Student: What is the target, and where is the site?

Tutor: It is an acyl carrier protein from Lactobacillaceae. The site spans a helical stretch and neighbouring loops, mixing hydrophobic and acidic residues. Every structure and outcome here is a prediction, with no binding measurements involved.

Student: The target sequence is: MTNEEIFNKVQAILMDQFDLESNEVQLTTNFENDMEVDSLDLFEVLNKVEEEFDIELEVAEDIASVQDLVNKIQEQLSAK

The starting nanobody, numbered sequentially along its chain like the target, is: EVKLVESGGGLVQPGGSLRLSCAASGRLSDFSSVGWYRQTPGKQRDLVAGIAGESFIAYGDSVKGRFTISRDNTKNTVYLQMNSLKPEDTAVYYCAARPSLDSGLPREWYWGQGTQVTVSS

Modelled complex:
Amino acid sequence: MTNEEIFNKVQAILMDQFDLESNEVQLTTNFENDMEVDSLDLFEVLNKVEEEFDIELEVAEDIASVQDLVNKIQEQLSAK
Amino acid sequence: EVKLVESGGGLVQPGGSLRLSCAASGRLSDFSSVGWYRQTPGKQRDLVAGIAGESFIAYGDSVKGRFTISRDNTKNTVYLQMNSLKPEDTAVYYCAARPSLDSGLPREWYWGQGTQVTVSS
């Protein structure tokens, strides 16, 4: 999958989870600072992402932005 | 054939502590995500705490600093240590787990039957 295709799917998940518009979710969007997402919210998003892409994310400590999440997804898809 | 069974609930005074256990009948190591949820009558189940993968641990704001989630794969058990309990923590607590990719199990959430926690003077 391309980074654009990954981003589009992630954007849809975040828009649905947090009732956001597409212009409110960009690659540069920060989960804590721009979306006020707490750790429980992120936990739920990570589980939905793993279901959507059929992957297993190794989230160490710092997924801060949407770009960070997209990069982690790409890494796991490439390892398949 | 994995079953999750919660225990450790009960009646406790405000300020008290309880430790919930969630025993898995299969291998807990087959599960990449585990969590504790709670439900009051007439409400939806709310996530309280979760572990995703090996290192990501999350807590709800209302329980952060008071509750600690842990998992012990050698004992096939997930724990929730609950300290400084408040009447607002009164609920049925459910353990939940979702299999890892390489487990061979369907990638869906497995739920226990719940354990009642009541915090009242």

The first step mutates the binder with F56→I + Y59→Q. What happens?

Tutor: In CDR2, F56 lies against target S39, L42, F43, L46 and V59, while the backbone of Y59 hydrogen-bonds to target S39. The pair ranks lower and yields no reliable pose. Isoleucine may cover that hydrophobic patch poorly, though either mutation could be responsible.

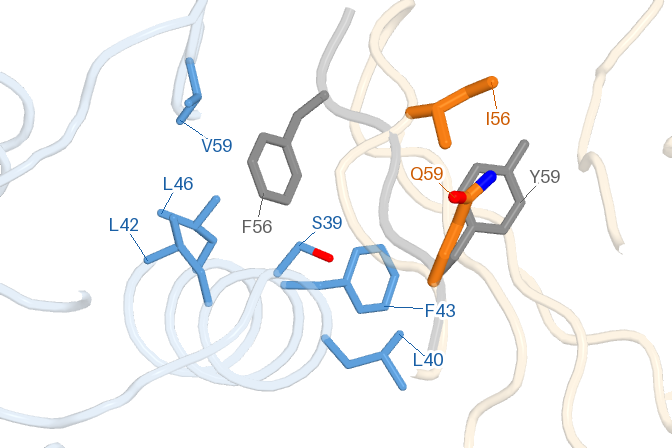
F56→I + Y59→Q is overlaid on the earlier pose near target S39, F43 and L46, with old side chains gray, new ones orange and target residues blue. In every panel, a dashed line is a polar contact in that particular model; some don't hold up in repeat predictions, and the text doesn't count them.

Student: What about W109→H in CDR3?

Tutor: The tryptophan rests on target F43 and N47. Histidine is predicted to diminish binding, and the binder's placement becomes uncertain. The smaller, more polar ring probably offers less packing surface.

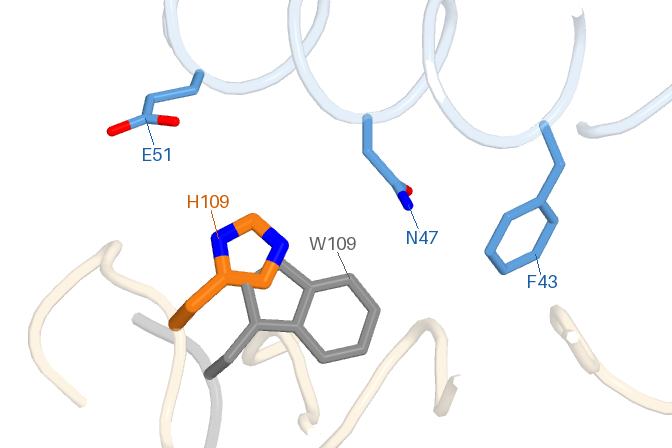
W109→H is shown with target F43, N47 and E51.

Student: And S33→G in CDR1?

Tutor: The serine hydrogen-bonds to target N47. Glycine ranks lower, without a dependable pose. Losing the hydroxyl, or loosening the loop, could explain that.

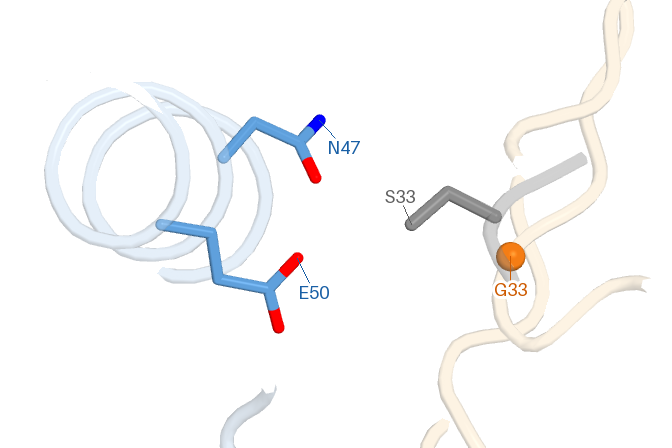
S33→G appears beside target N47 and E50.

Student: How does F56→Y + S100→D fare?

Tutor: F56 covers the hydrophobic patch, and S100 in CDR3 only grazes target E56. The ranking is about level, so the start remains the working design. Tyrosine keeps most of the packing and hydrogen-bonds to the target's S39 backbone. Binder R98 and R107 gain salt bridges to target E51 and E56, respectively, but the new aspartate's negative charge near E56 may offset these gains.

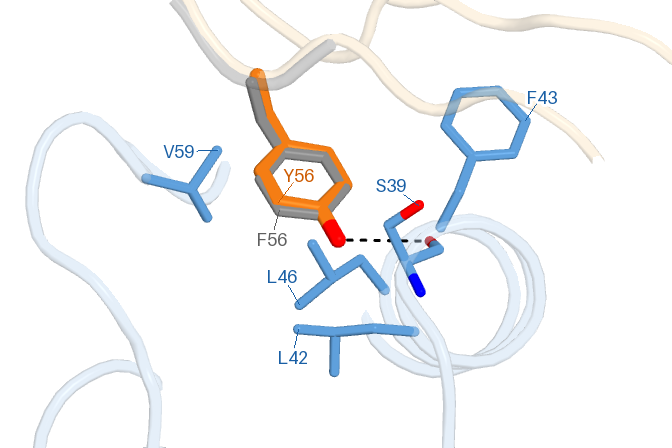
F56→Y is drawn among target S39, L42, F43, L46 and V59.

Student: What about G50→S + A58→V?

Tutor: Both are in CDR2, where G50 brushes target F43 and A58 sits against target S39 and L40. This step ranks far lower, and no convincing complex emerges. Added bulk at either position might crowd the helix.

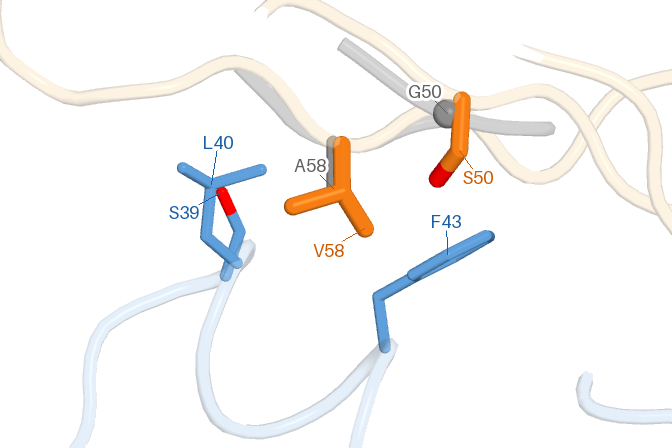
G50→S + A58→V is overlaid on the earlier pose beside target S39, L40 and F43.

Student: And L101→Q + R107→T in CDR3?

Tutor: L101 lies along target D54, I55 and E56, and R107 forms salt bridges with target E50 and D54. Together the mutations are predicted to diminish binding sharply. With no trustworthy pose, I can only infer that a polar glutamine and a short threonine cover this region poorly.

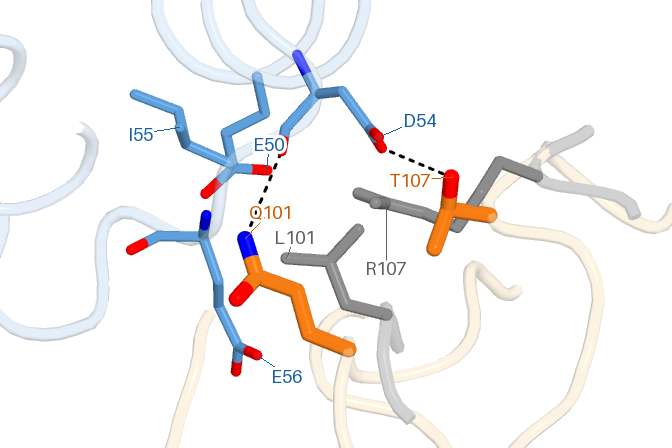
L101→Q + R107→T is shown with target E50, D54, I55 and E56.

Student: What does G50→A + F56→V do?

Tutor: G50 has only marginal contact with target F43, while F56 spans the patch around it. The variant ranks far lower and cannot be placed reliably. Losing the broad ring is a plausible cause, although the added methyl could contribute.

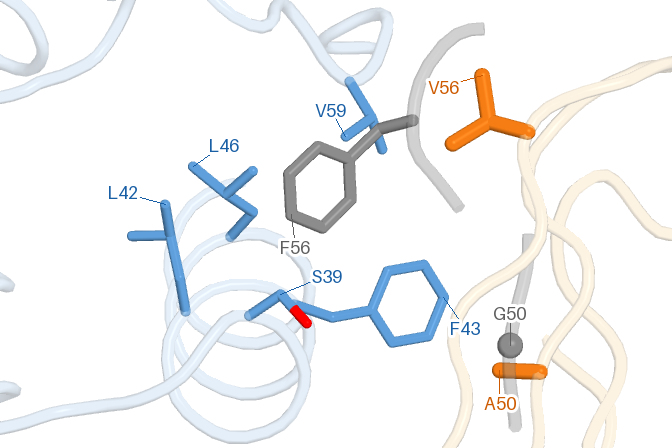
G50→A + F56→V appears near target L42, F43, L46 and V59.

Student: How about S33→N + R107→F?

Tutor: S33 bonds to target N47, and R107 pairs with target E50 and D54. This ranks higher and becomes the working design. Asparagine hydrogen-bonds to both target N47 and E50, while phenylalanine lies against target E50, E51 and E56. Asparagine's longer reach may help, as may a ring covering the glutamates' methylene groups, but their contributions cannot be separated.

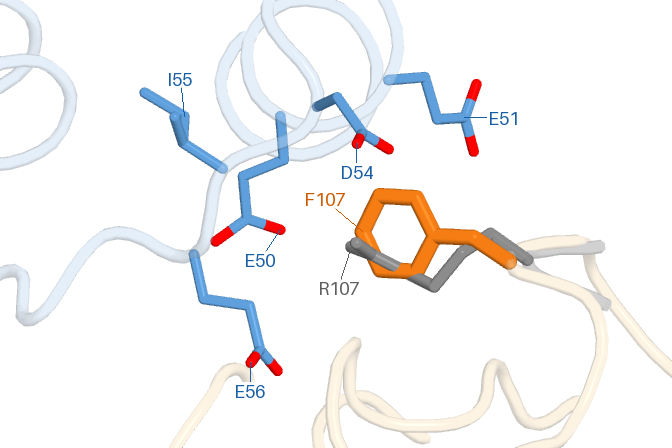
R107→F is drawn with target E50, E51, D54 and E56.

Student: From there, what about A58→N + Y59→V?

Tutor: Binder A58 now nestles against target S39, L40 and F43, and binder Y59 skims the first two. The pair ranks far lower, leaving the pose unresolved. Asparagine may fit badly in that snug spot, or valine may disturb the binder's strand.

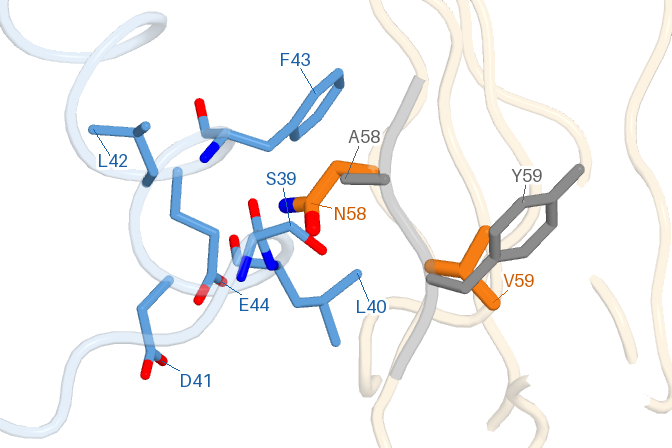
A58→N + Y59→V is overlaid on the earlier pose near target S39, L40 and F43.

Student: And A52→L in CDR2?

Tutor: The alanine touches only target F43. Leucine is predicted to boost binding and is carried forward. It keeps that contact and reaches target L46, E50 and L57, probably filling hydrophobic space that alanine leaves open. Nearby, binder S55 gains a hydrogen bond to target E61.

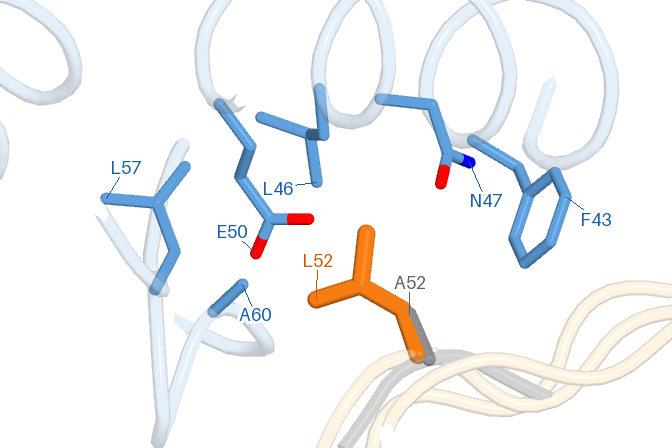
A52→L is shown among target F43, L46, E50 and L57.

Student: What happens with S55→G?

Tutor: That CDR2 serine supplies the bond to target E61. The ranking hardly moves, and the working design keeps serine. Glycine makes no lasting target contact, which suggests the bond is worth little.

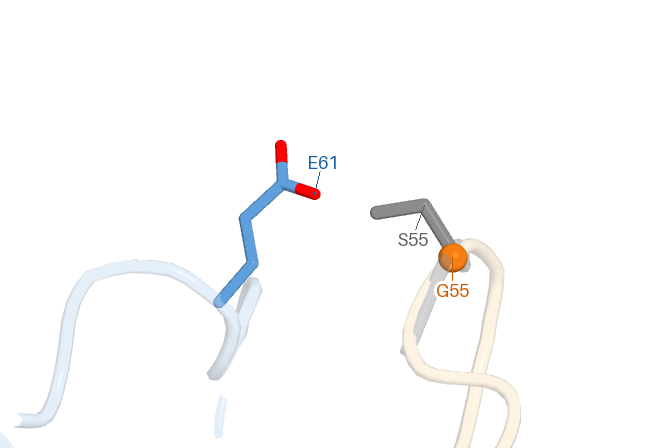
S55→G appears beside target E61.

Student: And F56→M + A58→W?

Tutor: F56 currently contacts target L42, F43, L46 and A60, with A58 against target S39, L40 and F43. The result ranks far lower. Tryptophan occupies target S39, L42, F43 and L46, leaving methionine with target V59 and A60. The bulky ring seems to take over the phenylalanine's patch without fitting it as well.

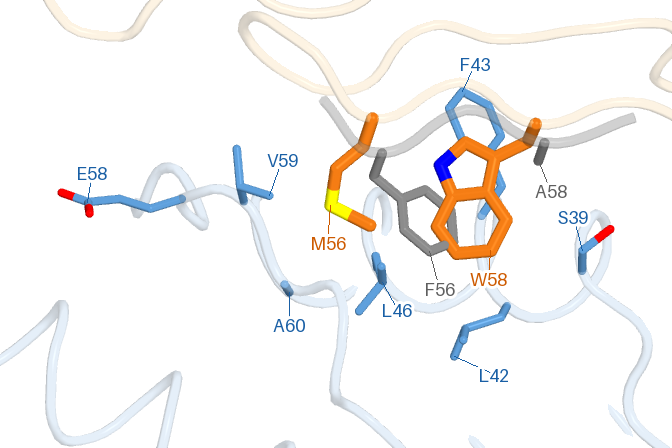
F56→M + A58→W is drawn with target L42, F43, L46, V59 and A60.

Student: How does N33→T + L101→F compare?

Tutor: N33 bonds to target N47 and E50, while L101 lines target D54, I55 and E56, with a backbone hydrogen bond to the last. This step is predicted to diminish binding greatly. Threonine keeps target N47 and touches F43 but loses E50, and phenylalanine retains the loop contacts except target I55. Either loss might matter.

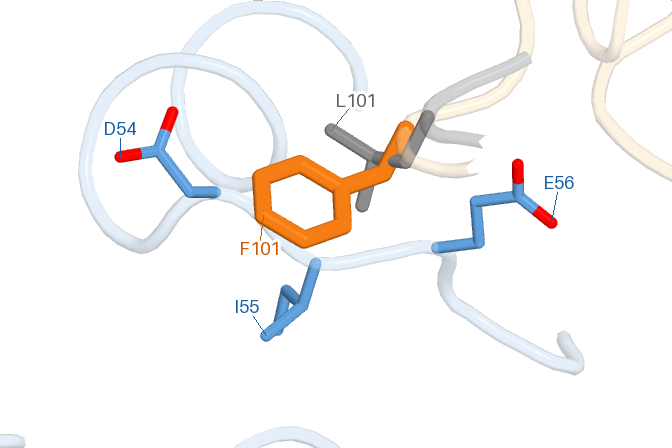
L101→F is shown beside target D54, I55 and E56.

Student: What about A58→S?

Tutor: The alanine meets target S39, L40 and F43. Predicted binding is essentially unchanged, so alanine stays. Serine still touches target S39 and L40, and is probably small enough to fit.

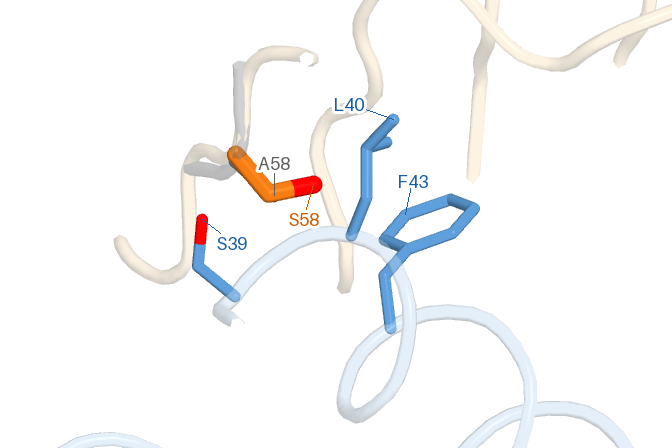
A58→S appears with target S39, L40 and F43.

Student: And R98→H + L101→H?

Tutor: R98 in CDR3 forms salt bridges with target E50 and E51 and bonds to the target's N47 backbone. L101 rests along target D54 to E56. The pair ranks lower. H98 hydrogen-bonds to target E51 and H101 to target D54, but the salt bridges and the contact with target I55 disappear. Mostly neutral histidines probably replace neither arginine's charge nor leucine's fit.

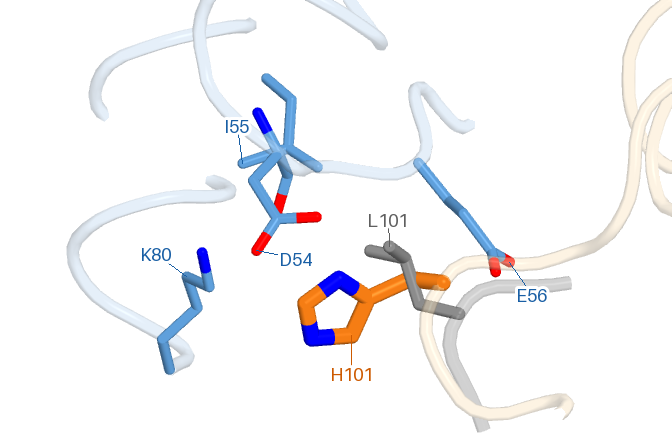
L101→H is drawn with target D54, I55, E56 and K80.

Student: What does V34→F + E54→S do?

Tutor: V34 in CDR1 scarcely reaches target F43. Binder E54 in CDR2 shares a backbone hydrogen bond with target E58, with their negative charges close together. The variant ranks higher and becomes the working design. Phenylalanine still only grazes target F43, and serine has no persistent target contact. Relief of repulsion is a plausible reason; the contacts do not explain any contribution from F34.

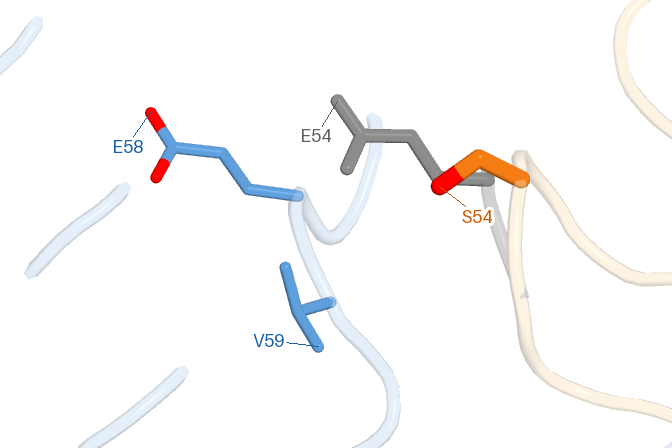
E54→S is shown near target E58 and V59.

Student: Which design is best overall?

Tutor: The one carrying S33→N + V34→F + A52→L + E54→S + R107→F. It ranks far higher than the start, and its interface is confidently predicted.

Its sequence is: EVKLVESGGGLVQPGGSLRLSCAASGRLSDFSNFGWYRQTPGKQRDLVAGILGSSFIAYGDSVKGRFTISRDNTKNTVYLQMNSLKPEDTAVYYCAARPSLDSGLPFEWYWGQGTQVTVSS

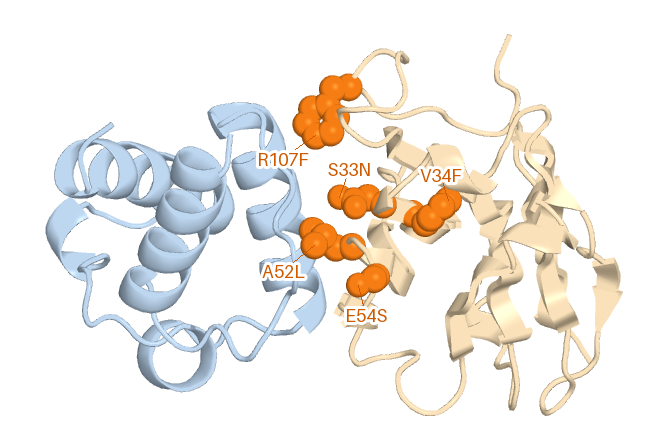
The whole final complex shows the target in pale blue and the binder in pale orange, with side chains that differ from the start as orange spheres.

Student: So what does this target want from a binder?

Tutor: The predictions favor hydrophobic cover over target L42, F43 and L46, supplied by an aromatic ring at binder position 56 and leucine at 52, the only gain traced to a single mutation. Beside them, binder position 58 suits a small residue, alanine or serine, and framework L47 covers target L40, F43 and E44.

Around target N47, E50 and E51, they favor a mixture of binder side chains: hydrogen-bonding asparagine at 33, positive arginine at 98, and broad rings at 107 and 109. An acidic surface can therefore accept packing as well as salt bridges. Binder L101 suits the target's D54 to E56 loop, and a neutral residue at binder position 54 appears preferable near target E58.

They disfavor stripping the side chain from binder position 33 or swapping W109 for histidine. With less certainty, because those mutations come in pairs, they also argue against enlarging binder G50, putting bulk at 58, removing the ring at 56, or replacing Y59, R98 or L101.